# Side-chain swaps in a minibinder against a GNAT family acetyltransferase

The target was an acetyltransferase (GNAT) family protein from Chitinophaga.

Target sequence: MDISEFREGQLQDASAVAALLLRSYEQYRQDLDAEHWRTLSGKIGDEAYIRDLMGYSCMLVFEENKTIHGVVFLVPSGNPTDIYPASWSYIRLLGVDPLVRGRGIGLRLMEMAIEKAREGGEEVLGLHTSTIMLAARRMYEQIGFQVVKELEPLLGVEYWLYRMNL

Starting binder sequence: MNLENFDPETLELLAEAAELEAKMAELRAKMRKVADQMQEVKKTDKELFAKLRAEHKELRAEHEAVYKKWAAVKQKLAQ

The predicted pose of the binder on its target:
């Protein structure tokens, strides 16, 4: 009886994904002042924000016993921001439920995103992450991401731009 | 790949893989050109940006389809 699955997310998953992201990101609350935490949690915990992001990205999830415990978003190239040029694909909002940490779920989601990017013809995969996200940074570097530069602070903390050639 | 085994089936698979790889390289070049145009106009021409984005999405979908064929050929070669 199959009780776990890595899969593409659907719009009906958006509420559960928002809730998961709040659980996953709670670990960073102590490193942010209250206003920045309200800004972050209000955004990632908002189903409408998640649905909007899904409109131009590929949401990948890990589901176990009908509960979503992991998520990552792959934004294809052609969606530039102040951080990312139009020629880059990039990762947003990797989250893993604290209840299932240590099982390699984050790595598996990243591997799926990388394969999806290669399927789409992406030549660069970017991400940005904060110095407060130590475990995530170690994983990204182990996968093969390399630091590009320090960004202007976001949410009052330092962030770094990373990239991986595909 | 097994260099001692150049039977006709293996040669056909190798040729197919090479053709698909060439097509993917062509698609990536077109995608890069479109992405560069998008970067150029992202703050100045909203209609052109949207048109280029749609073109880019079509090229990406085409690349995905070719990639899946290529992956199937590569899997056969690995057996």
């Amino acid at each position: 009886m199959d009780i776990s699955e890595f899969r593409e997310g659907q719009l009906q998953d958006a509420s559960a994904v928002a809730a998961l992201l709040l659980r996953s990101y709670e670990q960073y609350r102590q490193d942010l002042d209250a206003e920045h935490w309200r800004t972050l949690s209000g955004k990632i915990g908002d189903e409408a924000y998640i649905r909007d992001l899904m409109g131009y990205s590929c949401m990948l999830v890990f589901e176990e016993n009908k509960t979503i415990h992991g998520v990552v978003f792959l934004v294809p190239s052609g969606n530039p921001t102040d951080i990312y040029p139009a020629s880059w694909s990039y990762i947003r909002l990797l989250g893993v439920d604290p209840l299932v940490r240590g099982r390699g779920i984050g790595l598996r989601l990243m591997e799926m995103a990388i394969e999806k990017a290669r399927e789409g013809g992406e030549e660069v995969l970017g991400l940005h992450t904060s110095t407060i996200m130590l475990a995530a940074r170690r994983m990204y570097e182990q996968i093969g991401f390399q630091v590009v530069k320090e960004l202007e602070p976001l949410l009052g903390v330092e962030y770094w731009l990373y990239r991986m050639n595909l | 790949m097994n260099l001692e085994n150049f039977d006709p089936e293996t040669l056909e698979l190798l040729a197919e893989a090479a053709e698909l790889e060439a097509k993917m390289a062509e698609l990536r070049a077109k995608m890069r050109k479109v992405a560069d145009q998008m970067q150029e106009v992202k703050k100045t021409d909203k209609e052109l940006f949207a048109k280029l984005r749609a073109e880019h999405k079509e090229l990406r979908a085409e690349h995905e389809a070719v990639y899946k064929k290529w992956a199937a050929v590569k899997q056969k070669l690995a057996q």

All structures and changes in binding described here came from computation, not from measurement.

## 1. p.Met38Glu

Binder Met38, in helix 1, rested against target Gly78. The predicted effect of p.Met38Glu on binding was strongly detrimental. The variant could not be placed reliably on the target. A carboxylate probably paid a high price for shedding water where a nonpolar side chain had fitted. The starting sequence remained the working design.

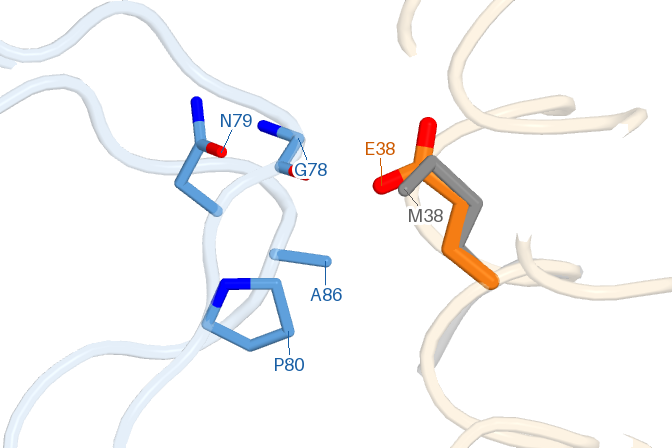
The p.Met38Glu swap laid onto the earlier pose, with the old side chain gray, the new one orange, and target Gly78, Asn79, Pro80 and Ala86 blue. Throughout, dashed lines are the polar contacts of just the one model drawn; only those that persist from model to model count as bonds in the text.

## 2. p.Arg28His

Binder Arg28, in helix 1, lay against target Gly121 and Glu123 and formed a salt bridge with the latter. Carrying p.Arg28His, the binder was predicted to be severely impaired relative to the working design. No dependable complex emerged, and the swap was dropped. Histidine, shorter and mostly uncharged, likely suited this acidic loop poorly.

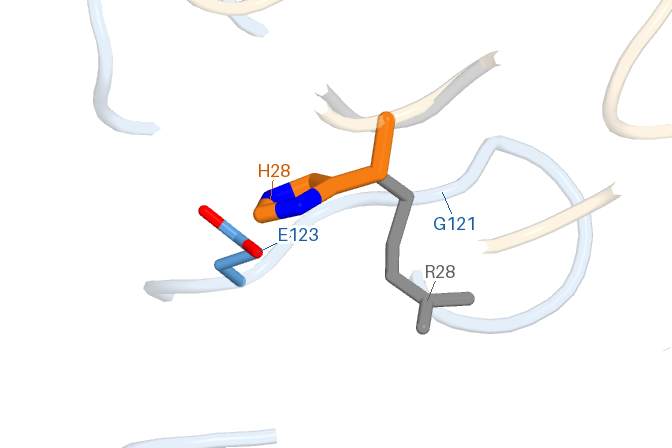
The p.Arg28His swap on the earlier pose, beside target Gly121 and Glu123.

## 3. p.Arg53Thr

Binder Arg53, in helix 2, hydrogen-bonded to target Asn79. The p.Arg53Thr variant was computed to bind far less strongly than the working design. Its placement was uncertain, but a short, branched side chain may have been unable to reach the target loop. Arginine stayed.

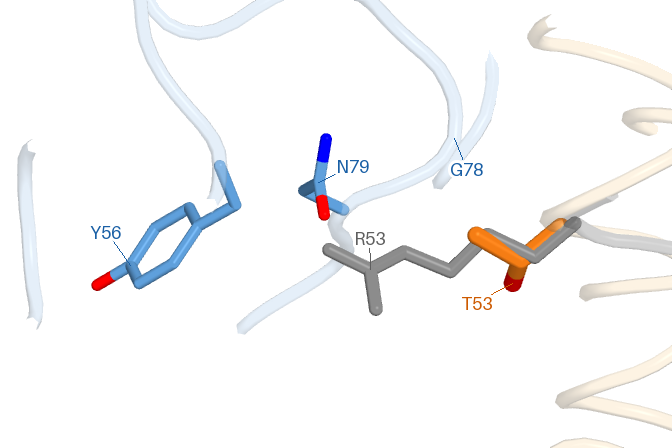
The p.Arg53Thr swap on the earlier pose, with target Tyr56, Gly78 and Asn79.

## 4. p.Arg53Pro

This design put proline in place of binder Arg53, the partner of target Asn79. The change seemed to hurt predicted binding badly. Pro53 made no lasting contact, and binder Lys42 and Tyr67 lost their packing against target Pro80 and Arg118, respectively, although binder Met38 and Gln39 gained packing against target Ala86. Proline probably lacked reach and may also have strained the helix. It was not kept.

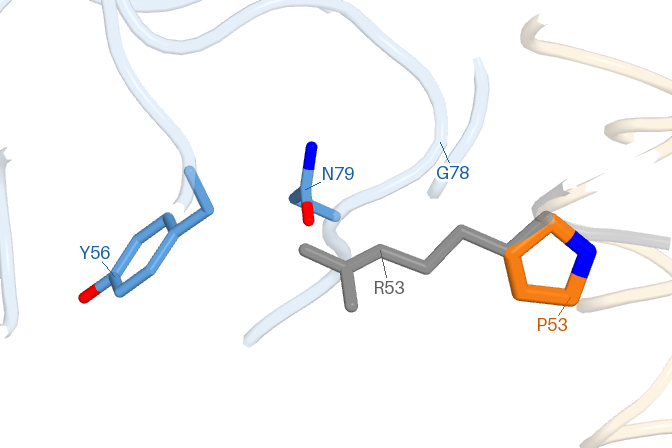
The p.Arg53Pro swap with target Tyr56, Gly78 and Asn79.

## 5. p.Asp7Gly

Binder Asp7 sat in a loop and had no consistent contact with the target. The modelled effect of p.Asp7Gly on binding was favorable. Gly7 found no partner either, so the contacts did not explain the gain. The swap entered the working design.

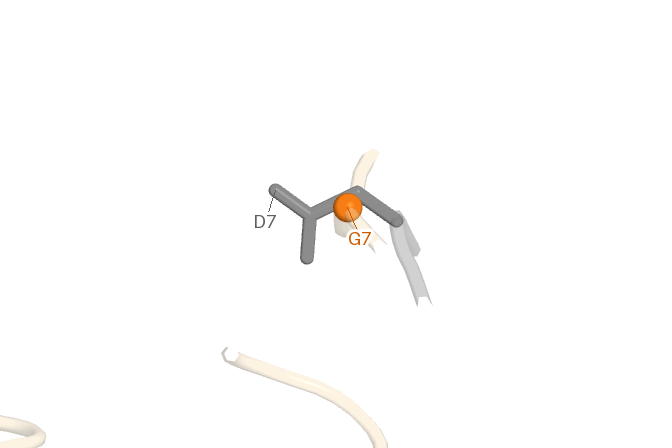
The p.Asp7Gly swap, with no target residue near enough to be drawn.

## 6. p.Gln39Met

Binder Gln39, in helix 1, touched target Pro85 and hydrogen-bonded to the backbone of target Ala86. With p.Gln39Met, the binder was essentially unchanged in predicted binding. Met39 nestled against target Pro80, Pro85 and Ala86, while binder Met38 picked up target Ala86 and binder His56 picked up target Gly78. Broader nonpolar packing plausibly offset the missing hydrogen bond. The working design kept glutamine.

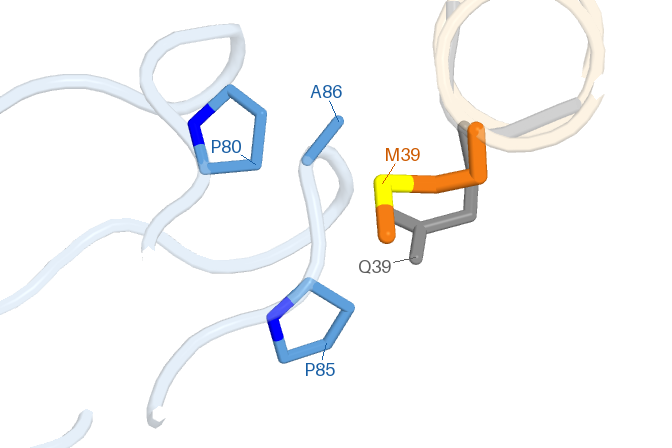
The p.Gln39Met swap with target Pro80, Pro85 and Ala86.

## 7. p.Arg53Ala

Binder Arg53, still bonded to target Asn79, was changed to alanine. This variant was expected to bind much more weakly than the working design. Ala53 held no stable contact, and binder Gln39 lost its packing against target Pro85. Because alanine favors helices, lost side-chain bulk seemed a likelier cause than a disturbed fold. The swap was discarded.

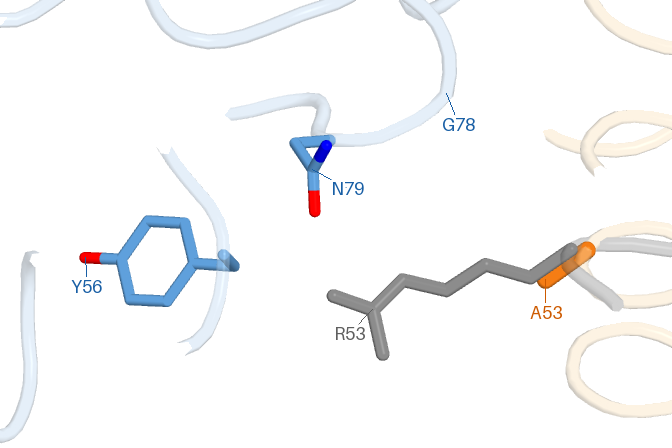
The p.Arg53Ala swap with target Tyr56, Gly78 and Asn79.

## 8. p.Lys68Phe

Binder Lys68, in helix 2, only grazed target Glu119. In the prediction, p.Lys68Phe appeared to do great harm. No credible bound arrangement was found. So faint a contact hardly explained the loss, though lysine's charge may have complemented the acidic target helix from a distance. Lysine was retained.

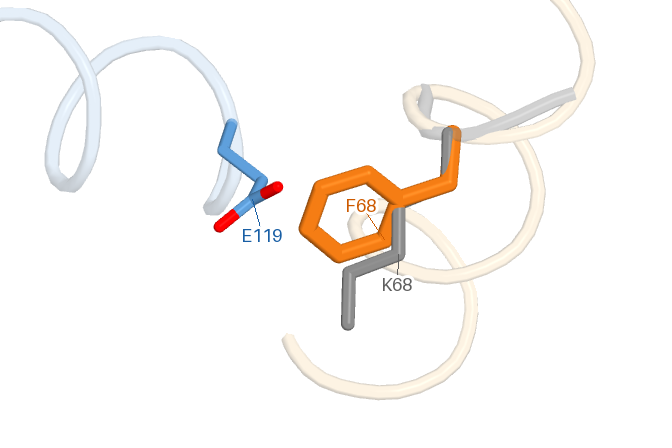
The p.Lys68Phe swap on the earlier pose, near target Glu119.

## 9. p.Arg28Phe

In the working design, binder Arg28 touched target Gly121 and Glu123, now without a defined salt bridge. The computed effect of p.Arg28Phe on binding was highly detrimental. The binder's position was left unresolved. A rigid, uncharged ring presumably made a poor neighbor for the glutamate, and the swap was set aside.

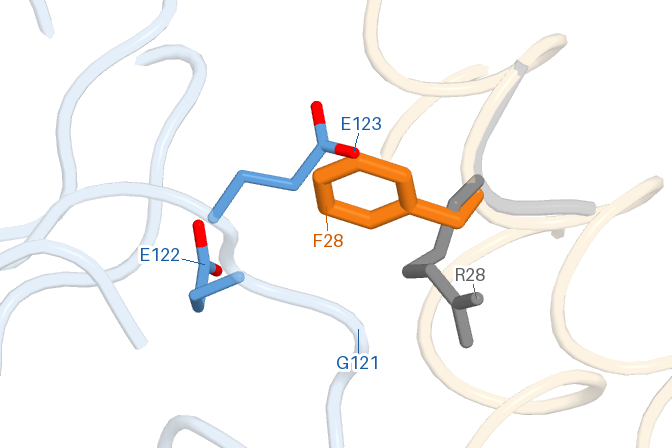
The p.Arg28Phe swap on the earlier pose, with target Gly121, Glu122 and Glu123.

## 10. p.Arg53Ser

Serine replaced binder Arg53, the hydrogen-bond donor to target Asn79. Carrying p.Arg53Ser, the binder was greatly impaired in modelled binding. There was no trustworthy complex to inspect, but polarity alone apparently could not make up for a small side chain. The working design stood.

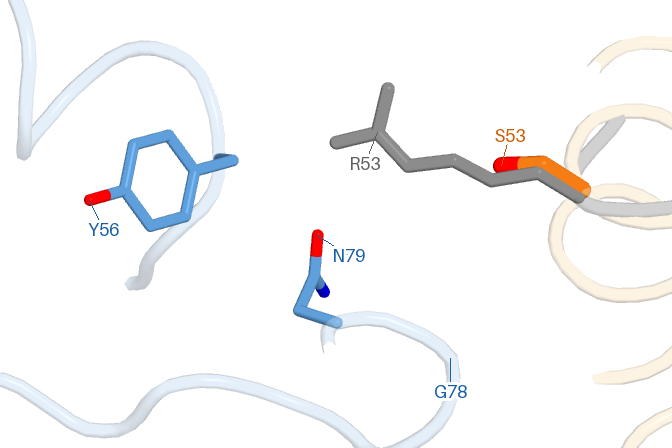
The p.Arg53Ser swap on the earlier pose, with target Tyr56, Gly78 and Asn79.

## 11. p.Tyr67Val

Binder Tyr67, in helix 2, hydrogen-bonded to target Glu115 and leaned on Arg118 and Glu119 in the same target helix. The p.Tyr67Val variant was predicted to bind far less tightly than the working design.

Val67 merely brushed target Glu119. Binder Arg28 and Arg60 lost packing against target Glu123 and Gly120, respectively, and binder His56 traded its hydrogen bond to target Ser77 for contact with target Gly78. Binder Lys42 gained a bond to the backbone of target Thr81. Without the ring and its hydroxyl, the binder probably lost an anchor and shifted. Tyrosine stayed.

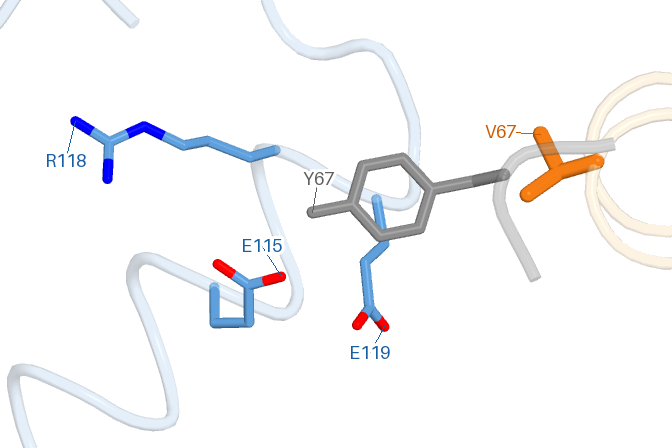
The p.Tyr67Val swap with target Glu115, Arg118 and Glu119.

## 12. p.Arg28Met

Methionine took the place of binder Arg28, which lay along target Gly121 and Glu123. The change seemed to weaken computed binding sharply. Met28 touched target Gly121 and Glu122, but not Glu123. A long, flexible chain thus appeared insufficient without arginine's charged tip. The swap was not carried forward.

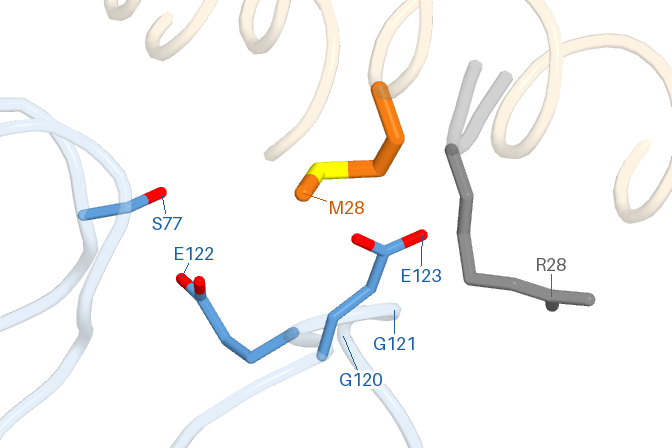
The p.Arg28Met swap with target Ser77 and Gly120 through Glu123.

## 13. p.Arg60Val

Binder Arg60, in helix 2, contacted target Pro76 and Gly120 and hydrogen-bonded to the backbone of target Ser77. The effect of p.Arg60Val on predicted binding was very unfavorable. No convincing binding mode remained. Valine was likely too short to span these two stretches of the target, and arginine was kept.

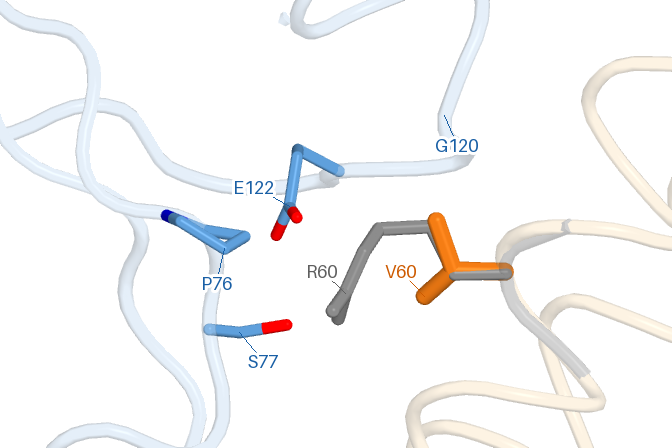
The p.Arg60Val swap on the earlier pose, with target Pro76, Ser77, Gly120 and Glu122.

## 14. p.Arg53Phe

Binder Arg53, with its hydrogen bond to target Asn79, was exchanged for phenylalanine. Carrying p.Arg53Phe, the binder was improved in predicted binding over the working design. Phe53 settled against target Gly78, while binder Arg60 lost its bond to the backbone of target Ser77.

Glycine leaves its backbone exposed, offering a surface for a flat ring. Together with the threonine, proline, alanine and serine results, this suggested that the position needed bulk and reach more than a hydrogen bond. The swap joined p.Asp7Gly in the working design.

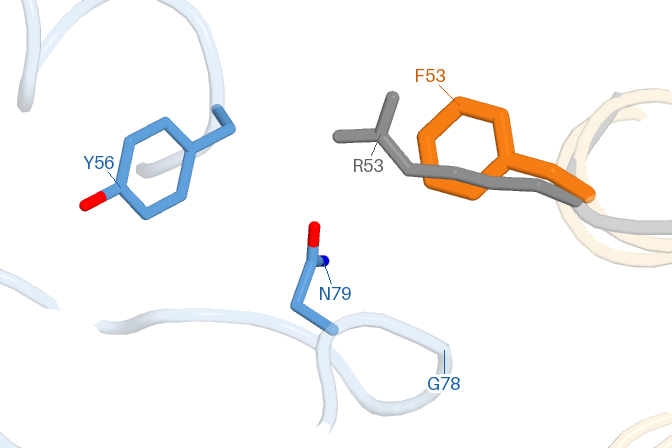
The p.Arg53Phe swap with target Tyr56, Gly78 and Asn79.

## 15. p.Met31Lys

Binder Met31, in helix 1, made only glancing contact with target Gly120. The p.Met31Lys variant was modelled as binding more strongly than the working design. Lys31 hydrogen-bonded to the backbone of target Gly120 and pressed against target Gly121, although binder Phe53 lost its contact with target Gly78.

Target Gly120 lay at the C-terminal end of a helix, where free carbonyl oxygens tend to welcome a positively charged donor, and this probably accounted for the gain. The swap was carried forward.

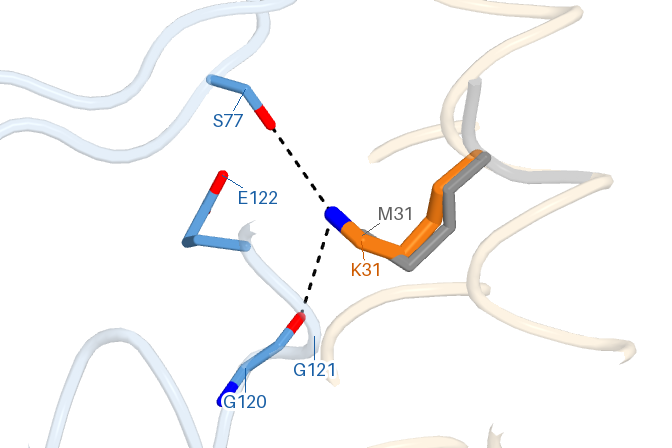
The p.Met31Lys swap with target Ser77, Gly120, Gly121 and Glu122.

## 16. p.Glu64Ser

Binder Glu64, in helix 2, sat against target Glu119, and their backbones shared a hydrogen bond. The p.Glu64Ser change seemed to make no real difference to predicted binding. Ser64 preserved both contacts and added another bond to that residue's backbone, while binder Lys31 lost its bond to target Gly120. The gain and loss may have cancelled. Glutamate remained in the working design.

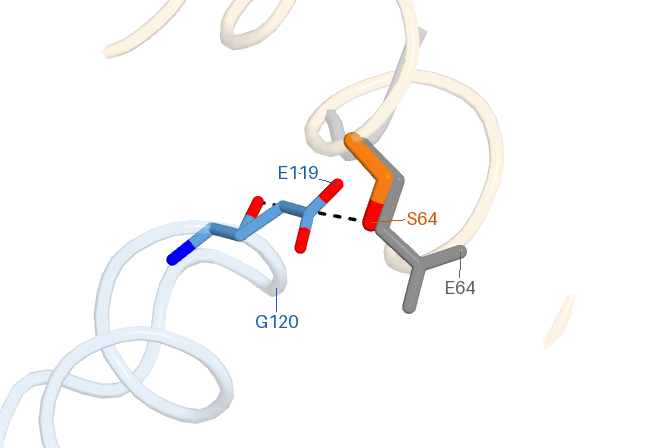
The p.Glu64Ser swap with target Glu119 and Gly120.

## 17. p.Arg28Leu

Leucine replaced binder Arg28, which still rested on target Gly121 and Glu123. The expected effect on binding was severely detrimental. The complex could not be modelled with confidence. Like the other replacements here, leucine lacked the combination of length and positive charge that this site seemed to prefer. The swap was dropped.

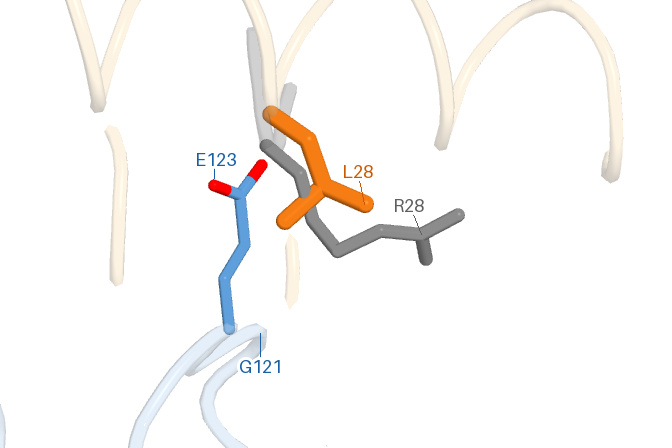
The p.Arg28Leu swap with target Gly121 and Glu123.

## The final design and what the target favors

The best design came from step 15 and combined p.Asp7Gly, p.Met31Lys and p.Arg53Phe. It was predicted to bind far better than the starting binder, with a confidently modelled interface.

Final binder sequence: MNLENFGPETLELLAEAAELEAKMAELRAKKRKVADQMQEVKKTDKELFAKLFAEHKELRAEHEAVYKKWAAVKQKLAQ

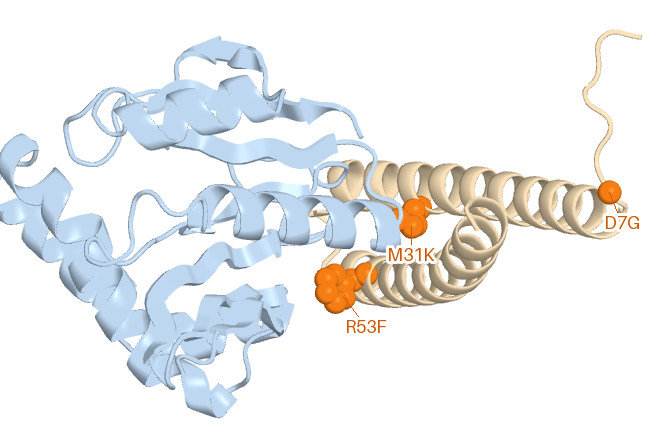
The whole final complex, with the target pale blue, the binder pale orange, and side chains that differ from the start as orange spheres.

The predictions favored long, positively charged side chains around the target's acidic helix end and the loop after it. Binder Arg28 and Arg32 met target Glu123, with Arg32 forming a salt bridge. Binder Lys31 bonded to the backbone of target Gly120, and binder Arg60 spanned target Pro76 and Gly120. Binder Tyr67 supplied a ring and a hydrogen bond along the target helix, beside the backbone bonds made by binder His63, which was never varied.

Along the target loop from Pro76 to Ser87, the predictions favored methionine over glutamate at binder position 38 and a large residue at 53. Phenylalanine did best there, even though its direct contact did not persist. Binder Ala35, Lys42, Phe49 and His56 also lined this loop but went untested. Binder position 39 tolerated methionine and 64 tolerated serine, while glycine was preferred at 7 for unclear reasons.

The binder changes to avoid, according to the predictions, were small residues or proline at 53, valine at 60 or 67, a negative charge at 38, neutral replacements for Arg28, and phenylalanine in place of the peripheral Lys68.